User: The target is a glyoxalase from Labrys, possibly just one domain of it, and the binder is a nanobody, numbered sequentially along its chain.

Target: MNQAVTARLTGAIPTLASLSFEETTQFYQRLGFEVLHSDISFLLLHRDGVRVSFWLTGNRRVPQATSCWLEVTGIAALYEHFNALNIVHRKGHLEAKPWGTREFSITDCHGNLIRFAEQLQEH

Starting nanobody: QVQLVESGGGSVQAGGSLRLSCAASGVTLSDYYLGWFRQAPGKQREFVAAIKKGDGSTYYADSVKGRFTITRDNAKNTMYLQMDSLKPEDTAVYYCNAVLDPQSEGEDEYWGQGTQVTVSS

Predicted complex (target, then binder):
């Protein structure tokens, strides 16, 4: 076994699907995201050091089957903001879960499900 | 078939105690994330307490912290909620909840029928 080098994973970038990068950009900019990179086949957005990427598809069903989880702090304030935009999933309003988080979810303009989670304090 | 059955609810004076039980059949509770939720008339369902599978870490809503204790008895396949120092605002129907996998979005998620807790001032 080689012990001379330590490798570490330092993050993850979800890959979601978009039917239109213009529409996706407009949607996520309302959520405070900014464009890091955009070309004909690839869109990369970011907020608060978190990156989310998109590939372009003509298949309407692909975004509807695609999801990711984003870890957050201050989830109550985030929920208030997104709920006012009327994008919170009807079964995904803010609630604590038995696996130790508070969570809510949104559906984006093409049907991608985004789950937002904040860890609860242990006792 | 999977069943979760709550018991132990009832009426009590403020400052009193109750112990709720959630007995399971058709599943082994130690394989699940377990929680208690409550709902008062006209209000949204509210998280009360949880115990994680594995290390058994516990979590409580701020409104019950220090007064309620969640435990699990694997031999009896039963989860408990000890409720002490009860207040009128604790009045609600209490539900137990078991979730196998957070990624399942409701698959292998089970709820009990609920048990009424009423706290008089």
């Amino acid at each position: 076994m080689n012990q001379a080098v330590t490798a570490r994973l330092t993050g993850a970038i979800p890959t979601l699907a978009s039917l239109s990068f213009e529409e996706t950009t407009q949607f996520y900019q309302r959520l405070g995201f900014e464009v890091l990179h955009s070309d004909i086949s690839f869109l990369l957005l970011h907020r608060d050091g978190v990156r989310v990427s998109f590939w372009l598809t003509g298949n309407r069903r692909v975004p509807q089957a695609t999801s990711c989880w984003l870890e957050v702090t201050g989830i109550a304030a985030l929920y208030e903001h997104f709920n006012a935009l009327n994008i919170v999933h009807r079964k995904g309003h803010l609630e604590a879960k038995p696996w130790g988080t508070r969570e809510f979810s949104i559906t984006d303009c093409h049907g991608n499900l985004i789950r937002f989670a904040e860890q609860l304090q242990e006792h | 078939q999977v069943q979760l059955v709550e018991s132990g609810g009832g009426s009590v004076q403020a400052g009193g105690s109750l112990r709720l039980s959630c007995a399971a059949s058709g599943v082994t509770l130690s394989d699940y994330y377990l929680g208690w939720f409550r709902q008062a008339p006209g209000k949204q369902r509210e998280f009360v307490a949880a115990i994680k599978k594995g290390d058994g870490s516990t979590y409580y809503a701020d409104s019950v912290k220090g007064r309620f204790t969640i435990t699990r008895d694997n031999a009896k396949n039963t989860m408990y909620l000890q409720m002490d120092s009860l207040k009128p605002e604790d009045t609600a129907v209490y539900y137990c909840n078991a979730v196998l996998d957070p990624q399942s979005e409701g698959e292998d998620e089970y709820w009990g029928q609920g048990t009424q807790v009423t706290v008089s001032s």

Where does it sit?

Expert: It covers the target's strand residues W69, E95, A96 and R115, the loop at P98 and W99, and the tail from L120 to H123. Every structure and outcome here comes from computer prediction, with nothing measured experimentally.

User: What happens with S to P at position 57, T to S at 58, P to T at 102 and E to K at 105?

Expert: Binder S57 hydrogen-bonds to target E122, T58 pairs backbones with H123, P102 lies against W69 and W99, and E105 touches L113. Predicted binding is much weaker, with no reliable placement. Proline may distort the backbone beside the H123 pairing, though any of the swaps could contribute.

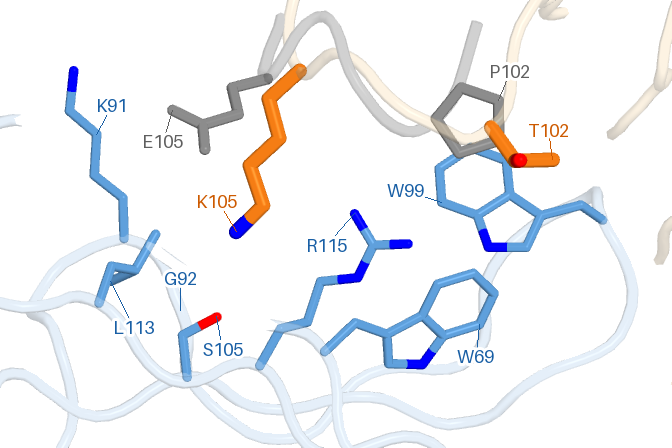
P to T at 102 and E to K at 105 near target W69, W99 and R115, with old side chains gray, new ones orange and target residues blue. Here and below, any dashes link polar atoms that lie close in one sampled model; a bond that most other predictions lack is treated as absent in the text.

User: How about L to G at position 34, G to N at 54 and E to D at 107?

Expert: L34 only grazes target P98, and the others have no stable contact. The modelled interface deteriorates, and the pose becomes uncertain. Contacts don't explain this, but glycine may leave a cavity in the nanobody's core.

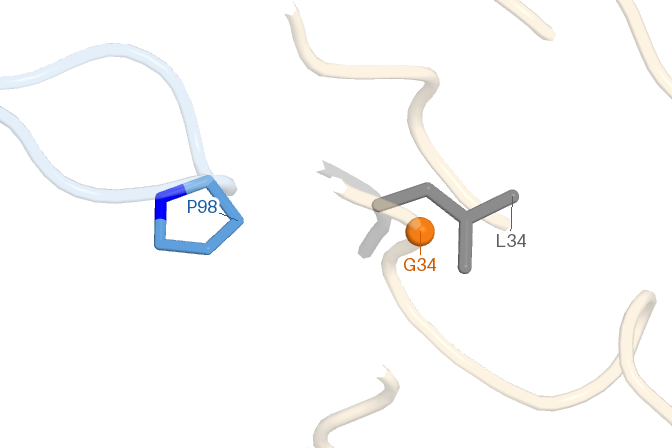
L to G at 34, with target P98.

User: And I to L at position 51, S to Y at 57 and T to H at 58?

Expert: I51 brushes target P98, while S57 and T58 hold E122 and H123. This mutant is predicted to be harmful. No dependable pose emerges, but two larger rings might crowd the target's tail.

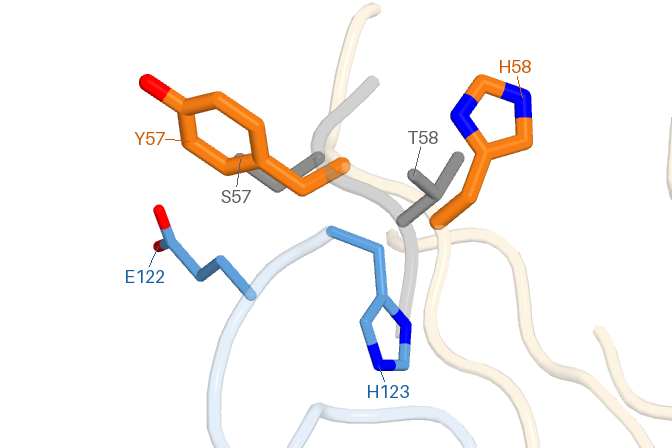
T to H at 58 and S to Y at 57, beside target E122 and H123.

User: What of Y to H at position 33, L to M at 34 and Y to G at 59?

Expert: Y33 rests on target P98 and W99, L34 skims P98, and Y59 spans G100 and L120 to E122. The modelled interaction gets far weaker, leaving the docking unresolved. Altering both tyrosines together may remove too much packing.

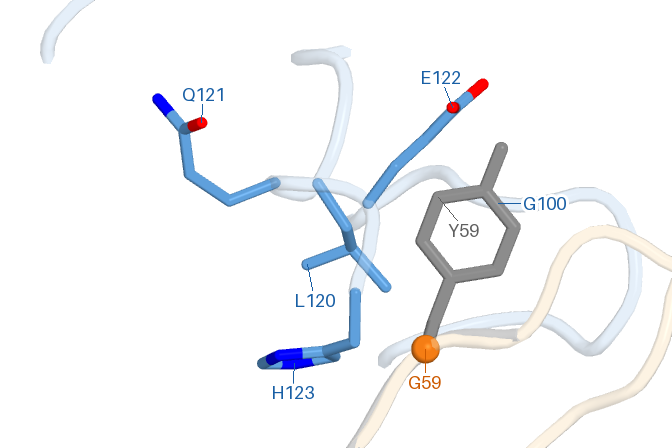
Y to G at 59, overlaid on the baseline pose with target G100 and L120 to H123.

User: Suppose we take A to E at position 50, S to I at 57, Y to E at 59 and P to S at 102?

Expert: A50 sits against target P98, S57 and Y59 hydrogen-bond to E122, and P102 meets both tryptophans. The modelled interface deteriorates sharply and has no trustworthy pose. The glutamates may be poorly suited to nonpolar P98 and acidic E122.

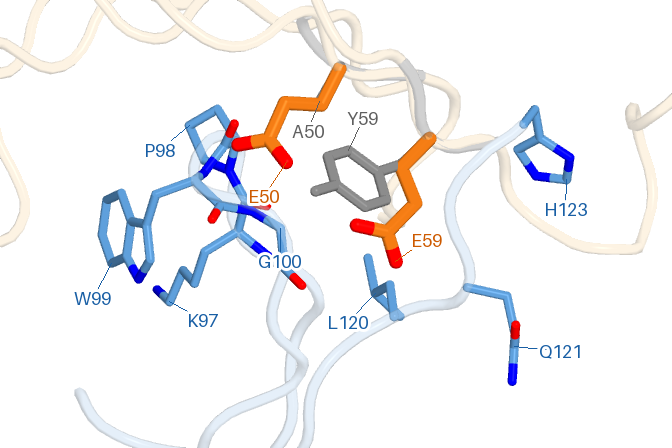
Y to E at 59 and A to E at 50, overlaid on the baseline pose near target P98 and L120.

User: What about Y to M at position 33, L to W at 34, P to W at 102 and Q to W at 103?

Expert: Y33 covers target P98 and W99, L34 is marginal, and P102 and Q103 both touch W69. Predicted binding is far weaker, and the nanobody finds no settled position. Three tryptophans may be too bulky for the core and interface.

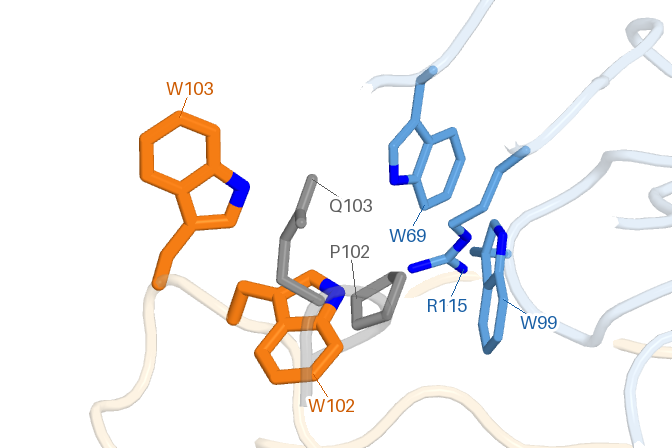
P to W at 102 and Q to W at 103, overlaid on the baseline pose with target W69, W99 and R115.

User: How does a mutant fare with T to I at position 28, L to G at 34 and Q to F at 103?

Expert: T28 has no lasting contact, L34 grazes target P98, and Q103 leans on W69. The modelled interaction gets weaker, with an uncertain pose. Both mutants with G34 lose ground, which casts suspicion on it without isolating it.

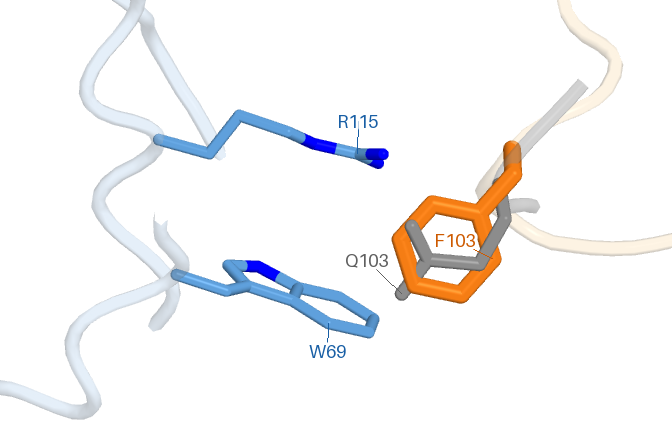
Q to F at 103, near target W69 and R115.

User: Take G to V at position 35, S to N at 57, Y to F at 59 and Q to M at 103.

Expert: G35 lies just within reach of target P98, S57 and Y59 bond to E122, and Q103 touches W69. The set is predicted to be very harmful, yielding no reliable complex. Valine may not fit where glycine sits, and phenylalanine lacks tyrosine's hydrogen-bonding hydroxyl.

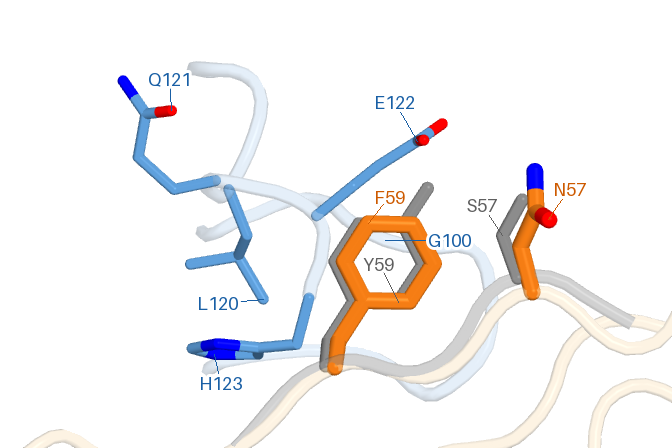
Y to F at 59 and S to N at 57, overlaid on the baseline pose by target L120 to H123.

User: And Y to V at position 33, A to M at 50, S to G at 57 and V to G at 99?

Expert: Binder Y33, A50 and V99 surround the target's P98 and W99, while S57 holds E122. Predicted binding is much weaker, and no clear arrangement forms. The swaps probably reshape the cradle for that target loop too drastically.

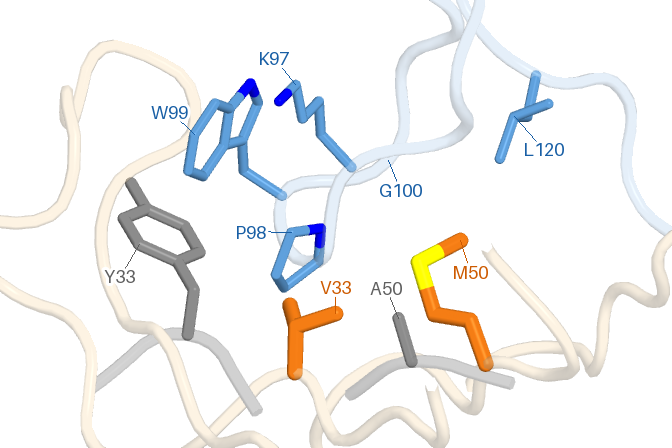
A to M at 50 and Y to V at 33, around target P98 and W99.

User: What follows from L to F at position 34, G to S at 35 and P to G at 102?

Expert: L34 and G35 hardly reach target P98. P102 nestles against W69 and W99, with a backbone hydrogen bond to R115. The modelled interface deteriorates badly, and its geometry is undetermined. Glycine plausibly costs both proline's packing and its stiffening of CDR3.

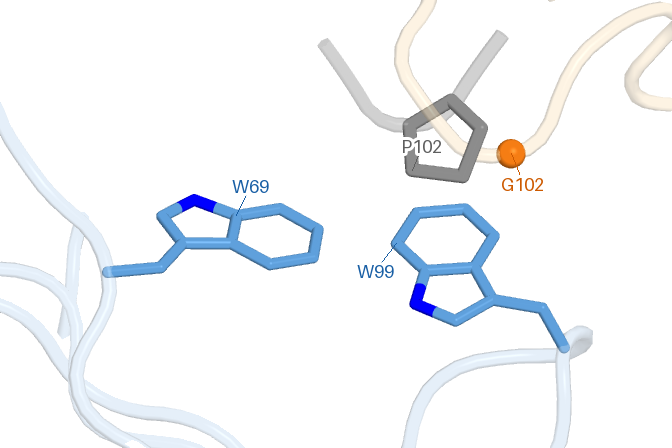
P to G at 102, with target W69 and W99.

User: How about A to G at position 50, D to S at 101 and Q to F at 103?

Expert: A50 contacts target P98, D101 has no steady partner, and Q103 meets W69. The modelled interface improves, and this mutant becomes the baseline. G50 eases off P98, S101 brushes W99, and F103 lies against W69. Binder F47 gains contact with target K97, while E105 forms a salt bridge to K97 and touches W99.

Aromatic packing on W69 and a resettled CDR3 could explain it. F103 also appears in an earlier, poorer mutant, so it cannot be credited alone.

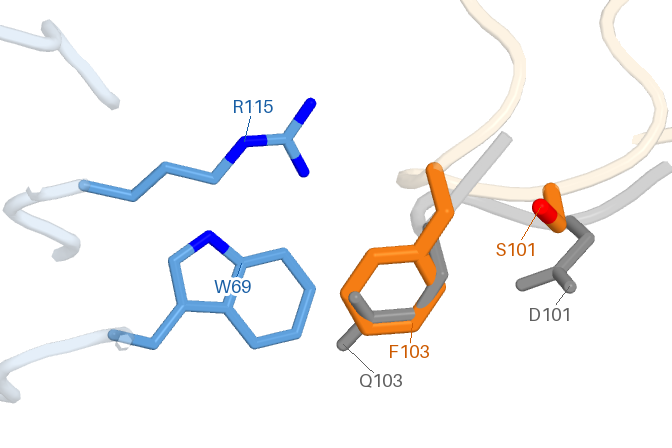
Q to F at 103 and D to S at 101, near target W69 and R115.

User: From there, what about L to F at position 34, S to Y at 57, Y to T at 59 and F to V at 103?

Expert: L34 grazes target P98, S57 bonds to E122, Y59 lies along the tail, and F103 covers W69. The modelled interaction gets much weaker. Y57 and T59 make only glancing contacts, V103 still touches W69, and binder F37 gains P98. Loosening the tail while shrinking W69's partner may account for the loss.

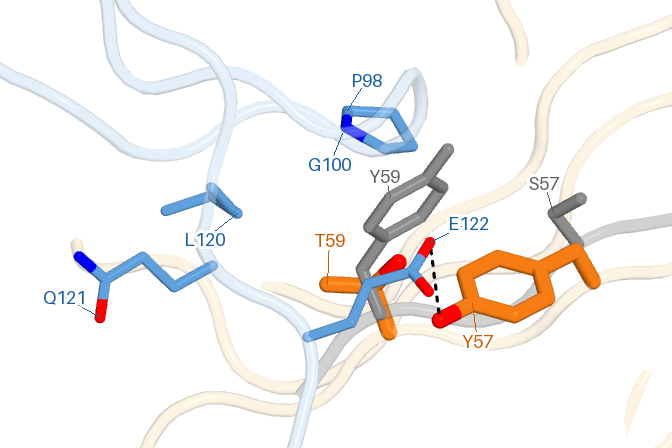
Y to T at 59 and S to Y at 57, beside target G100, L120 and E122.

User: And Y to K at position 33, L to I at 34, G to A at 35 and P to I at 102?

Expert: Y33 and P102 both press on target W99, while L34 and G35 skim P98. These swaps are predicted to be strongly harmful, with no dependable docking. Losing both rings around W99 is a plausible cause.

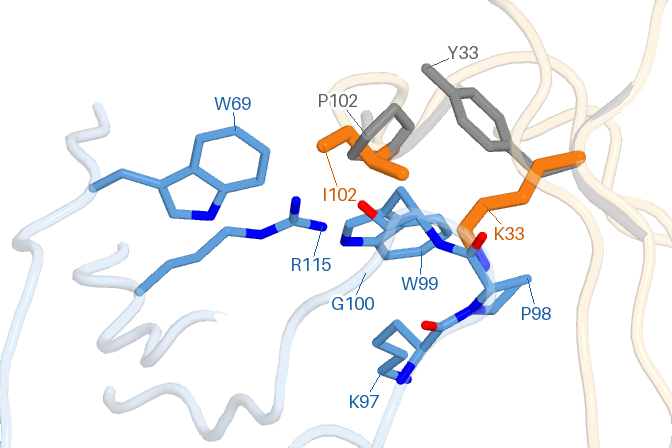
P to I at 102 and Y to K at 33, overlaid on the baseline pose with target W69, P98 and W99.

User: What happens with L to M at position 34, S to K at 57 and G to D at 106?

Expert: L34 brushes target P98, S57 bonds to E122, and G106 has no regular contact. Predicted binding is about unchanged, so the baseline stays. M34 remains marginal, and salt bridges link K57 to target E122 and D106 to target K91. Binder E105 loses K97 and W99, however, which may cancel those gains.

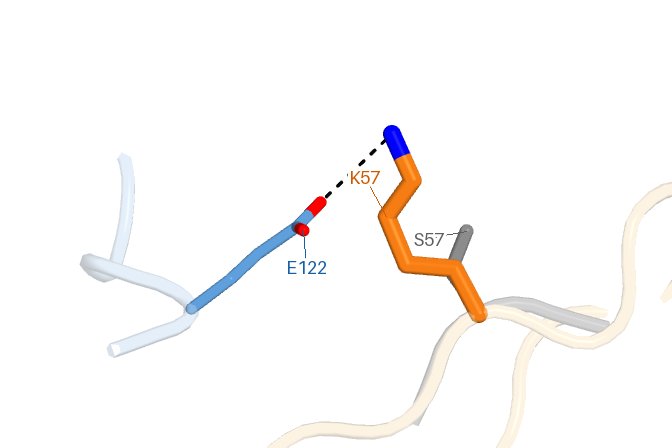
S to K at 57, with target E122.

User: Consider G to I at position 35, I to L at 51, Y to H at 59 and E to M at 105.

Expert: G35 and I51 graze target P98, Y59 lines the tail, and E105 pairs with K97 and R115. The modelled interface deteriorates severely, giving no credible pose. Methionine cannot form those salt bridges, and isoleucine may crowd position 35.

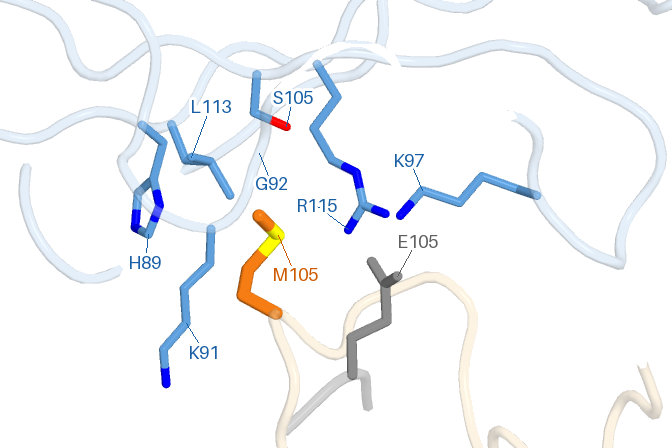
E to M at 105, near target K91, K97 and R115.

User: What of Y to R at position 33, K to W at 52 and Y to W at 59?

Expert: Y33 and K52 flank target W99, and Y59 runs from G100 to the tail. Predicted binding is far weaker, and the placement is unreliable. Added bulk and a charge beside P98 may disrupt the fit.

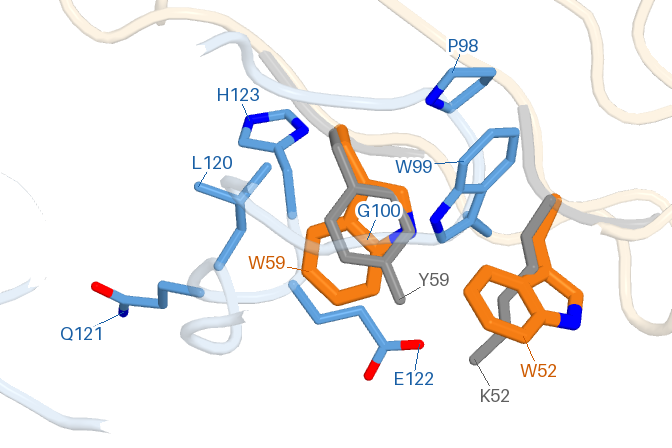
Y to W at 59 and K to W at 52, overlaid on the baseline pose near target W99, L120 and E122.

User: And L to M at position 34, D to G at 55, S to K at 57 and Y to S at 59?

Expert: L34 skims target P98, D55 sits close to the like-charged E122, S57 bonds to E122, and Y59 covers the tail. The modelled interaction gets stronger, making this the new baseline. M34 still grazes P98, G55 makes no steady contact, K57 brushes E122 and H123, and S59 touches L120. Binder K52 gains a salt bridge to E122, and F37 packs against P98.

Removing the aspartate probably relieves repulsion and frees K52 to pair with E122. M34 and K57 appear in the earlier neutral mutant too, which points toward positions 55 and 59 without separating them.

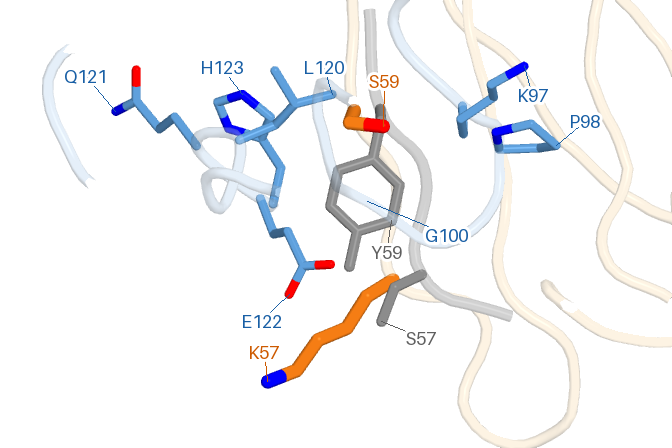
Y to S at 59 and S to K at 57, beside target L120, E122 and H123.

User: Which design is best overall, and what does this target want?

Expert: It is that last mutant, which carries M34, G50, G55, K57, S59, S101 and F103: QVQLVESGGGSVQAGGSLRLSCAASGVTLSDYYMGWFRQAPGKQREFVAGIKKGGGKTSYADSVKGRFTITRDNAKNTMYLQMDSLKPEDTAVYYCNAVLSPFSEGEDEYWGQGTQVTVSS

Its predicted binding is far stronger than the starting design's, though the modelled interface is only moderately certain.

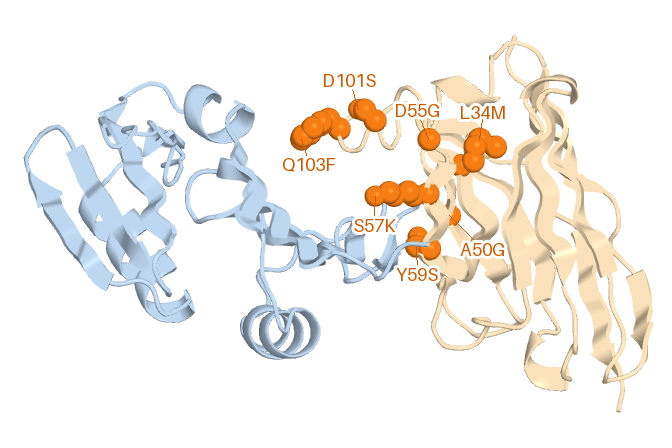
The final complex, with the target pale blue, the binder pale orange and side chains that differ from the start as orange spheres.

The predictions favor rings and nonpolar side chains around the target's P98, W99 and W69, supplied by binder Y33, F37, V99, P102 and F103. They also favor complementary charges: binder R45 with target E95, K52 with E122, and E105 with K97. Along the target's tail, binder T58 pairs backbones with H123, and a small serine at 59 can suffice against L120.

Every mutant that replaces Y33, G35 or P102 fares poorly, so the predictions favor keeping them, although none is changed alone. They also lean against glycine at 34, large side chains at 50, and acidic groups facing the target's E122.